Researcher: The target is the core-binding domain of Escherichia coli O6:H1 tyrosine recombinase XerC: TDLHTDVERYLRYLSVERQLSPITLLNYQRQLEAIINFASENGLQSWQQCDVTMVRNFAVRSRRKGLGAASLALRLSALRSFFDWLV

The starting nanobody, numbered sequentially, is: QVQLVETGGGLVQPGGSLRLSCTASGFTIGEAIMNWVRQAPGKGLEWLSLIMFEDGIKSYADSVKGRFTISRDNAKNTLYLQMNSLQPDDTAVYFCARGLGGPSGGSPGYFLHWGQGTQVTVSS

This is the structural model for those sequences.
Amino acid sequence: TDLHTDVERYLRYLSVERQLSPITLLNYQRQLEAIINFASENGLQSWQQCDVTMVRNFAVRSRRKGLGAASLALRLSALRSFFDWLV
Amino acid sequence: QVQLVETGGGLVQPGGSLRLSCTASGFTIGEAIMNWVRQAPGKGLEWLSLIMFEDGIKSYADSVKGRFTISRDNAKNTLYLQMNSLQPDDTAVYFCARGLGGPSGGSPGYFLHWGQGTQVTVSS
């Protein structure tokens, strides 16, 4: 399963089964978009290849691009929820 | 094999309307996030709108909100963009694309699949 398809399935799960509000769902999409771009730039073929080092590098890059600490914490929380769902 | 084919572009006068179609094969659009994106001459990509999943959750860029309407026909596996009150600044190649779009008007997100586009020209 490619990176994009897994995220689509997760967002569909949140929409259909967890029935999150449209605003919340769109916010999750925005957060997960950033990690897809990072993963693709680093040549990932599957999320199973994403390790602690890569997540740390993603966090460092996000801060360098101007993301505030509170916003980064929310983004990483969304990623944790996504990764927990994949398991 | 995934394919997206846009149709419905053409020449239209300012203030006019046009409806674009995008027929998908190789996947079910009702289970995906589908987007419209455009590229004006000499410019980068501009995300316009998305529709996602069975509930049909929609989002629009501020530049087109109120003038453009995204919709789909799941039986025909076809995505639509109704464009009203067209102006010369709307002149661009329009693409349909599957993937995560930019709902707050930022840069287009990463797109998994997209078509070759259809030209829309708004000219007096």
């Amino acid at each position: 399963t490619d990176l994009h398809t897994d995220v689509e399935r997760y967002l569909r799960y949140l929409s259909v089964e967890r029935q999150l509000s449209p605003i919340t769902l769109l916010n999750y999409q925005r957060q997960l978009e950033a990690i897809i771009n990072f993963a693709s730039e680093n040549g990932l073929q599957s999320w199973q290849q994403c390790d602690v080092t890569m997540v740390r590098n993603f966090a460092v890059r996000s801060r360098r691009k101007g993301l505030g600490a509170a916003s980064l914490a929310l983004r990483l929380s969304a990623l944790r929820s996504f990764f927990d769902w994949l398991v | 094999q995934v394919q997206l084919v846009e149709t419905g572009g053409g020449l239209v006068q300012p203030g006019g309307s046009l409806r674009l179609s995008c027929t998908a094969s190789g996947f079910t659009i009702g289970e995906a996030i589908m987007n419209w994106v455009r590229q004006a001459p000499g410019k980068g990509l501009e995300w316009l709108s998305l529709i996602m999943f069975e509930d049909g959750i929609k989002s629009y860029a501020d530049s087109v909100k109120g003038r453009f309407t995204i919709s789909r026909d799941n039986a025909k596996n076809t995505l639509y963009l109704q464009m009203n009150s067209l102006q010369p600044d709307d002149t661009a190649v329009y693409f349909c694309a599957r993937g995560l779009g930019g709902p707050s008007g930022g840069s287009p997100g990463y797109f998994l699949h997209w078509g070759q586009g259809t030209q829309v020209t708004v000219s007096s």

Modeller: All structures and outcomes here come from interface predictions, with no affinities measured.

Researcher: The first mutant has G105→S and Y110→S in CDR3. G105 has no lasting contact, while Y110 lies against target H4, I36 and N37. What happens?

Modeller: It scores above the start and becomes the incumbent, the base for further edits. S105 hydrogen-bonds to target E33, while S110 only grazes H4 and N37. The new bond may outweigh the lost packing, though neither edit is isolated.

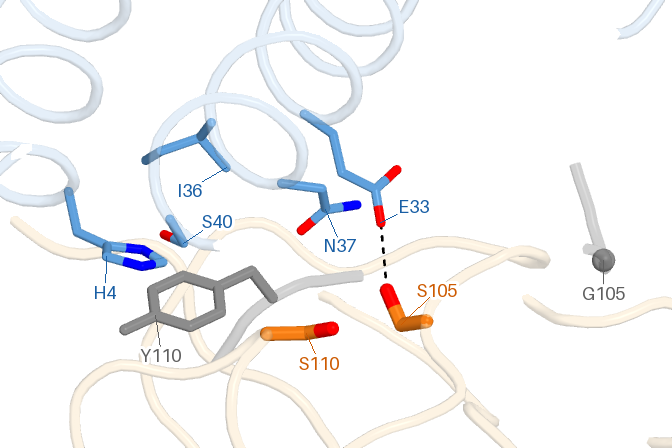
G105→S and Y110→S near target H4, E33 and N37, with old side chains gray, new ones orange and target residues blue. Each close-up shows one of several predicted models, with close polar atoms joined by dashes; only those that persist from model to model count as bonds in the text.

Researcher: What about I33→H with L50→Q? I33 packs against target E8 and bonds to it through the backbone; L50 brushes target L26 and Q29.

Modeller: This scores far below the incumbent, with no reliable binding arrangement. Replacing two hydrophobic side chains with polar ones may disrupt packing.

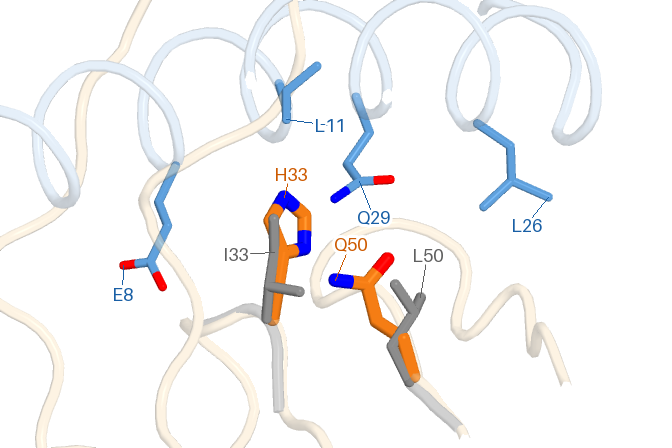
I33→H and L50→Q overlaid on the incumbent's pose, near target E8, L26 and Q29.

Researcher: And R98→S with G102→H? R98 forms a salt bridge with target E8, and G102 skims target E33.

Modeller: The pair is expected to reduce affinity greatly, and the binder cannot be placed confidently. Losing the charge pair or glycine's flexibility could be responsible.

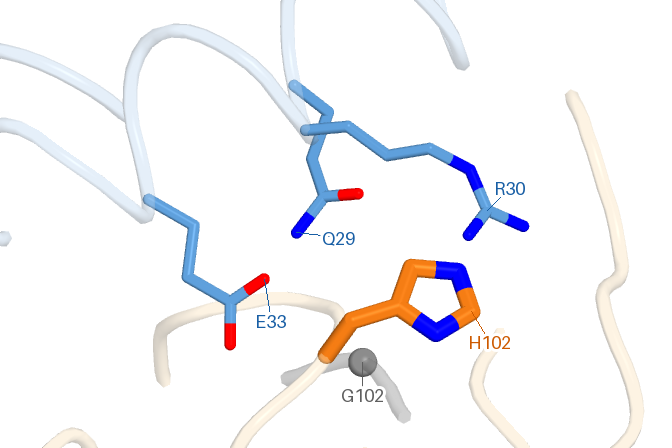
G102→H overlaid on the incumbent's pose, near target Q29, R30 and E33.

Researcher: Take L50→F and L112→R. L50 lightly touches target L26 and Q29, while L112 rests on target H4.

Modeller: That mutant scores below the incumbent. F50 packs against L26 and Q29, and R112 keeps H4 while adding a salt bridge to target D2. Binder M52 loses target L26, perhaps through crowding, but the contacts give no clear explanation.

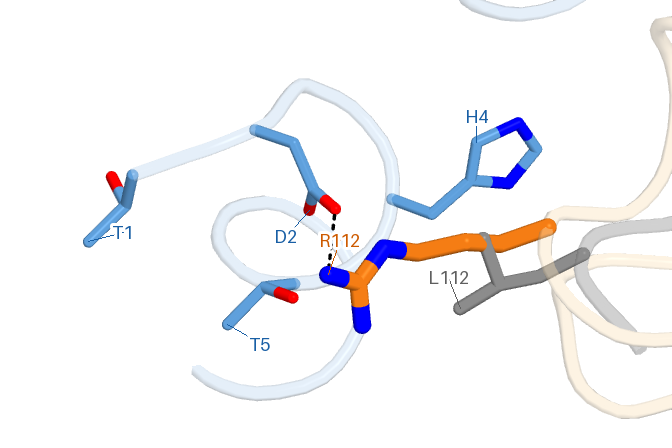
L112→R beside target D2 and H4.

Researcher: How does L100→H fare? This CDR3 leucine sits against target V7, L32 and E33.

Modeller: It scores about level, so the incumbent stays. H100 keeps V7 and E33 and trades L32 for target H4 and I36, suggesting that a compact ring offers comparable packing.

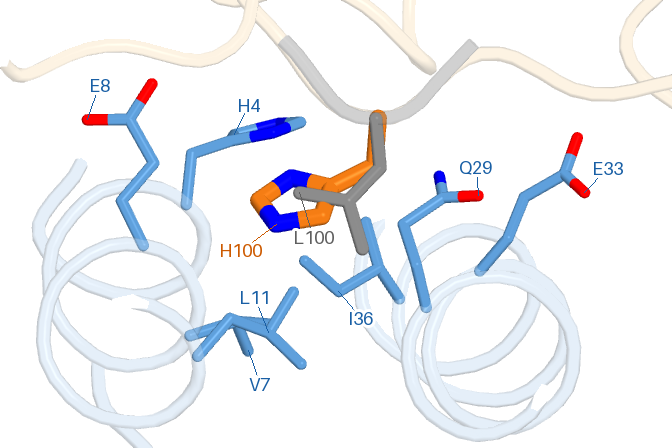
L100→H among target H4, V7, E33 and I36.

Researcher: Suppose that same L100→H comes with I57→Y, where the CDR2 isoleucine covers target P22, L25 and L26?

Modeller: The mutant scores far below the incumbent and has no dependable pose. Since H100 alone is neutral, suspicion falls on tyrosine, which may be too bulky for that hydrophobic patch.

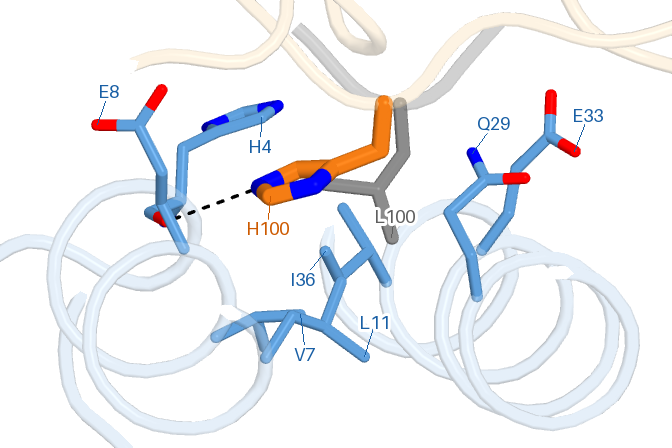
L100→H near target V7, Q29 and E33.

Researcher: What of R98→N and G102→F, replacing the bridge to target E8 and the glycine beside target E33?

Modeller: These are expected to reduce affinity sharply, and no convincing complex emerges. Asparagine, like serine, cannot supply the positive charge, but a bulky replacement for G102 again clouds the cause.

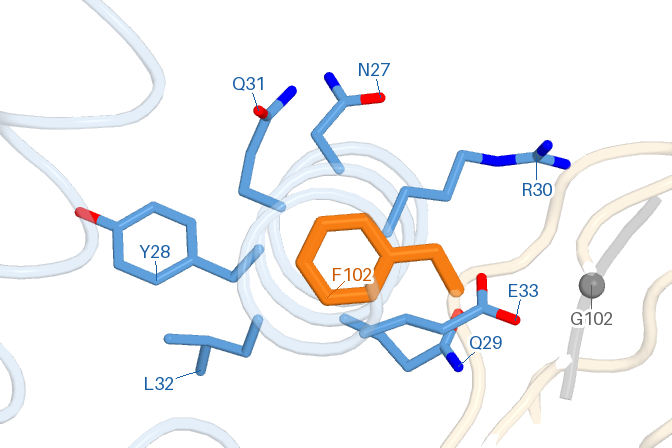
G102→F overlaid on the incumbent's pose, near target Q29, R30 and E33.

Researcher: Consider E54→A with I57→T. E54 pairs with target R12, and I57 contacts target P22, L25 and L26.

Modeller: Together they score far below the incumbent, leaving the pose uncertain. Alanine removes a salt-bridging charge and threonine brings a hydroxyl to a nonpolar patch; either could hurt.

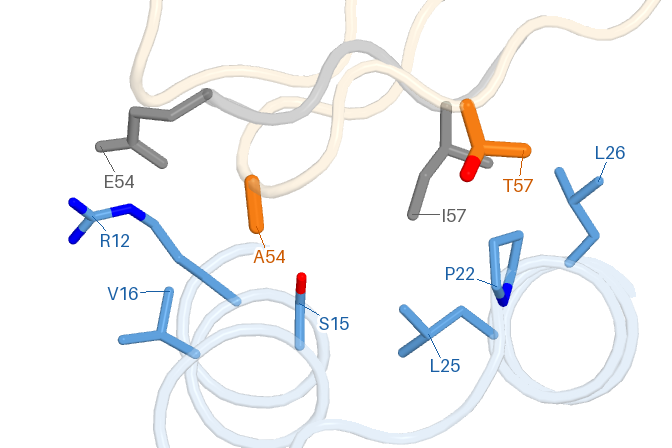
E54→A and I57→T overlaid on the incumbent's pose, near target R12, P22 and L26.

Researcher: And I57→V on that same patch, with G109→S? G109 only brushes target H4.

Modeller: This is expected to enhance affinity, and both edits join the incumbent. V57 retains target P22 and L26, while S109 hydrogen-bonds to target N37 and, through its backbone, H4. Binder E31 gains a salt bridge to target R12, and binder F53 adds target E8 and S15. Keeping hydrophobic packing while adding polar bonds probably helps, though the edits cannot be credited separately.

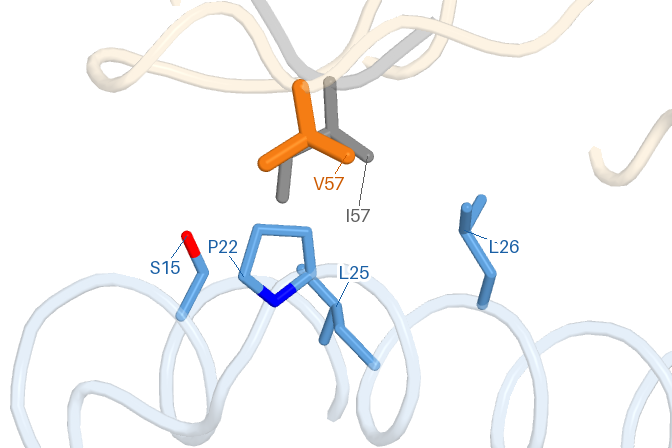
I57→V beside target P22, L25 and L26.

Researcher: What do F53→M and S107→R do? F53 spans target E8, L11, R12 and S15; S107 grazes target N37.

Modeller: They score below the new incumbent. M53 keeps all but S15, R107 scarcely reaches target E41, and binder S109 loses both hydrogen bonds. Those bonds or the ring's broad surface may account for the difference.

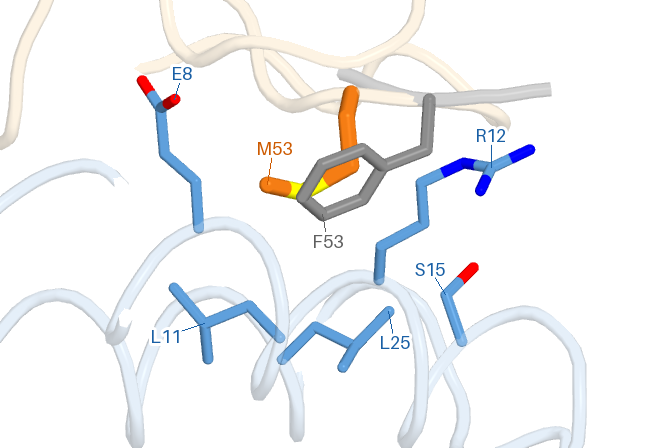
F53→M near target E8, L11, R12 and S15.

Researcher: How about L100→Y with F111→N? L100 now nestles among target V7, L11, Q29, L32, E33 and I36, while F111 skims target H4.

Modeller: A large reduction in affinity is expected. Y100 hydrogen-bonds to H4's backbone but loses L11, Q29 and L32, and N111 stays marginal. Binder E31 also loses its salt bridge. Tyrosine may fit poorly, or F111 may support the loop.

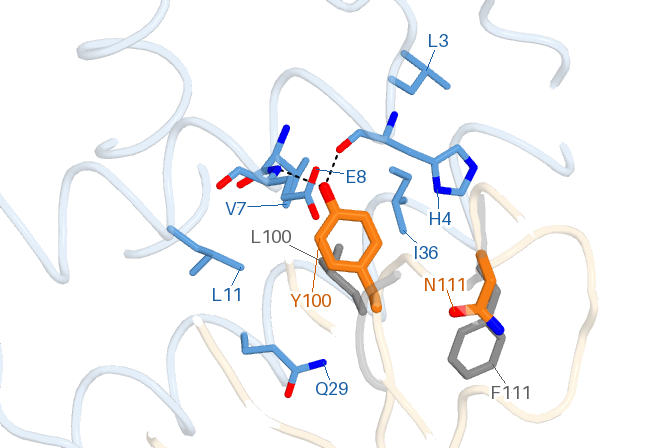
L100→Y and F111→N near target H4, V7 and I36.

Researcher: What does A32→Y do alone? This CDR1 alanine hardly contacts target E8.

Modeller: It scores far below the incumbent, without a trustworthy pose. There is probably too little room for a large ring here.

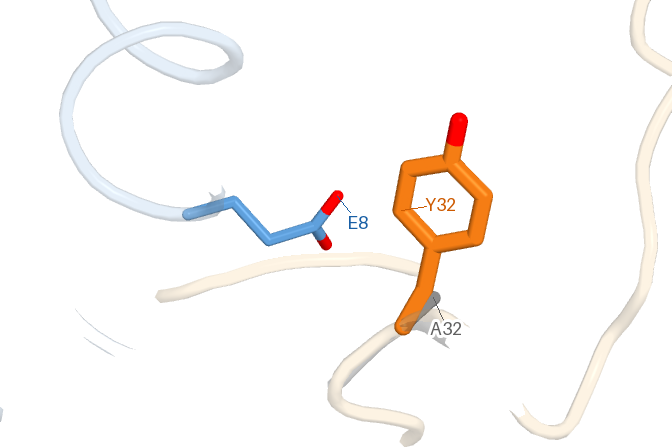
A32→Y overlaid on the incumbent's pose, beside target E8.

Researcher: Take R98→K and S110→K. R98 bridges to target E8, and S110 now hydrogen-bonds to target E33 and N37.

Modeller: The pair is expected to reduce affinity. K98 only grazes E8, which binder I33 and F53 also lose, and K110 leans on N37 without the serine's bonds. Positive charge alone seems insufficient at 98, although the change at 110 could also explain the drop.

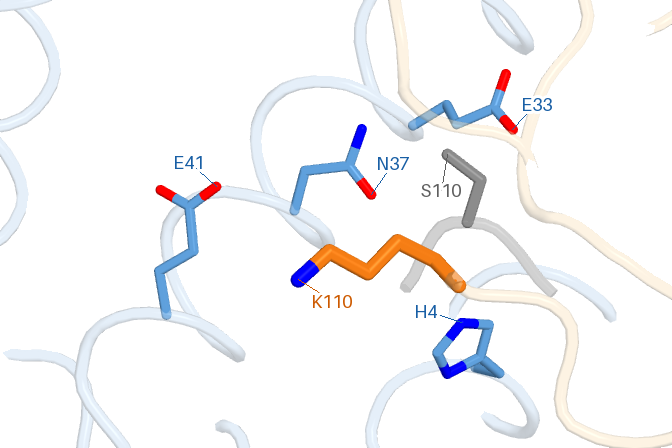
S110→K near target E33 and N37.

Researcher: And K58→I with S110→P? K58 brushes target L26, and S110 has those bonds to target E33 and N37.

Modeller: This scores below the incumbent. I58 remains peripheral, P110 merely skims target H4, and binder S109 loses its bond to H4. Proline has neither a hydroxyl nor a backbone NH, which plausibly weakens this polar network.

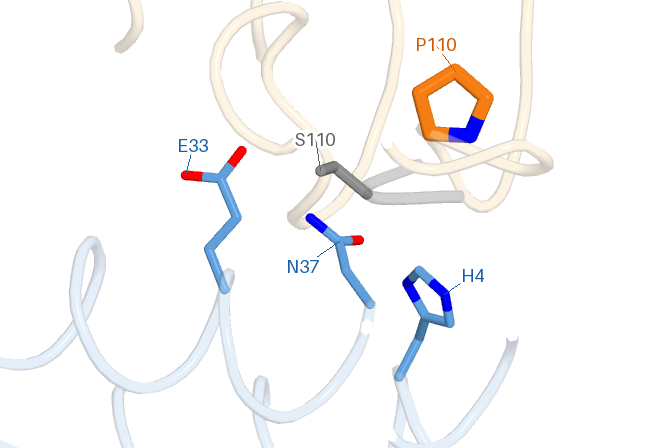
S110→P near target H4, E33 and N37.

Researcher: What follows from L100→W and F111→P? L100 sits between target V7, L11, I36 and their neighbors; F111 lightly touches target H4.

Modeller: Reduced affinity is expected. W100 makes only glancing contact with target Q29 and E33, and P111 stays marginal. Tryptophan looks too large for the leucine's place, though proline may also reshape the loop.

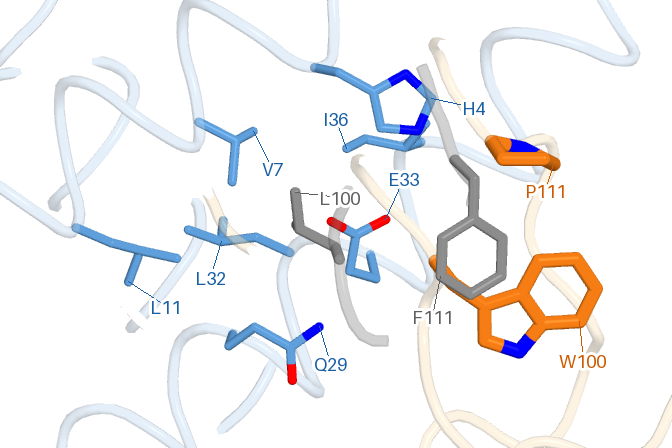
L100→W and F111→P near target H4, Q29 and E33.

Researcher: Consider E54→L and S105→T. E54 pairs with target R12, while S105 hydrogen-bonds to target E33.

Modeller: The mutant scores far below the incumbent, and its placement is unresolved. Threonine keeps a hydroxyl whereas leucine removes the charge, so losing the salt bridge is the likelier cause.

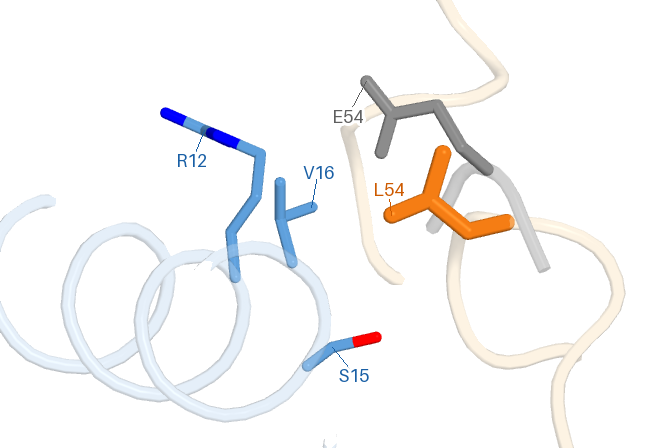
E54→L beside target R12, S15 and V16.

Researcher: What about I33→F alone, where isoleucine packs against target E8 and makes a backbone bond to it?

Modeller: It is expected to reduce affinity greatly, with no reliable pose. Phenylalanine is also hydrophobic, so size and shape probably matter here, which could apply to the earlier histidine too.

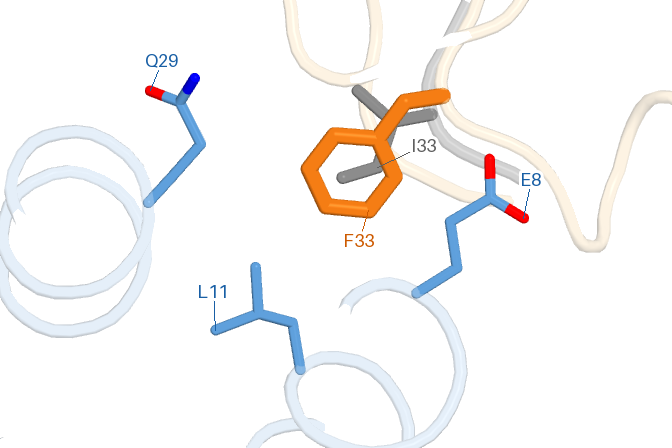
I33→F near target E8, L11 and Q29.

Researcher: And I33→Y with F53→H? Both original residues touch target E8, and F53 also covers target L11, R12 and S15.

Modeller: They score far below the incumbent and yield no convincing complex. Every ring tried at 33 accompanies a large drop, suggesting crowding, so the effect of H53 remains unclear.

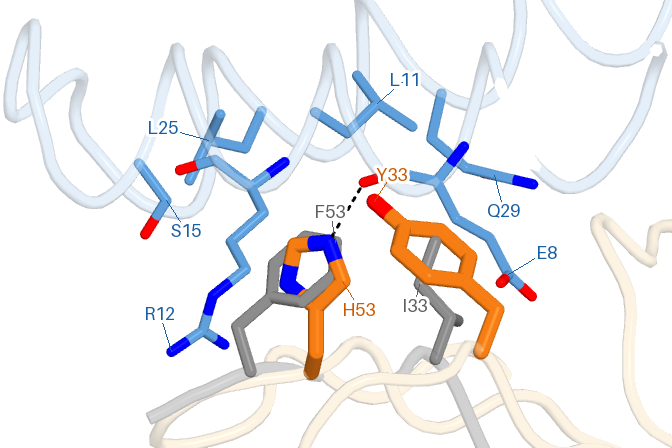
I33→Y and F53→H near target E8, L11 and R12.

Researcher: What does D55→G do? This CDR2 aspartate just grazes target S15.

Modeller: It scores above the incumbent and replaces it. G55 has no persistent contact, but binder M52 regains target L26, and binder L100 and G101 gain backbone bonds to target H4 and E33, respectively. Binder F53 and L100 shed some packing. The benefit seems indirect, perhaps from a freer turn or the removed charge.

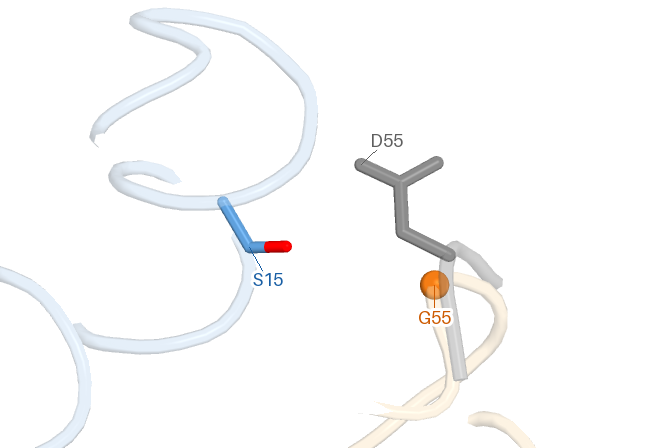
D55→G beside target S15.

Researcher: Which design is best overall?

Modeller: The one carrying D55→G, I57→V, G105→S, G109→S and Y110→S, which scores far above the start with a confidently predicted interface: QVQLVETGGGLVQPGGSLRLSCTASGFTIGEAIMNWVRQAPGKGLEWLSLIMFEGGVKSYADSVKGRFTISRDNAKNTLYLQMNSLQPDDTAVYFCARGLGGPSSGSPSSFLHWGQGTQVTVSS

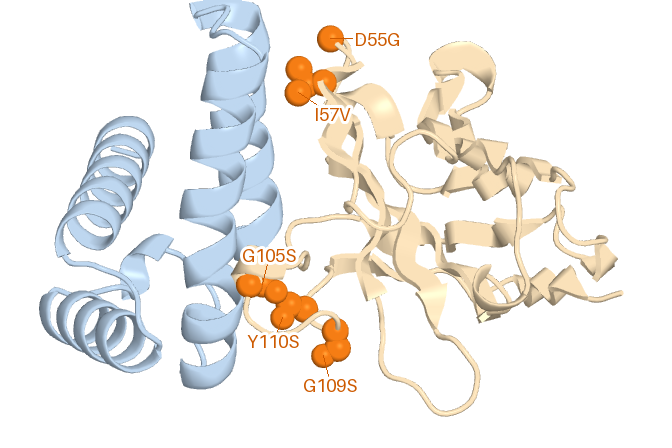
The final complex, with the target pale blue, the binder pale orange and side chains differing from the start as orange spheres.

Researcher: What does this target want from a binder?

Modeller: The predictions favor complementary charges: binder R98 facing target E8, and binder E31 and E54 facing target R12. They also favor hydrophobic packing, with binder I33 and F53 around target E8, binder M52 and V57 on target L25 and L26, and binder L100, or a histidine there, against target V7. Small CDR3 glycines and serines suit hydrogen bonding to target H4, E33 and N37, and glycine is preferred to aspartate at binder position 55.

They argue most directly against aromatic rings at binder positions 32 and 33. With less certainty, because those edits come in pairs, they disfavor replacing R98 or E54, tyrosine or threonine at 57, large rings at 100, and lysine or proline at 110.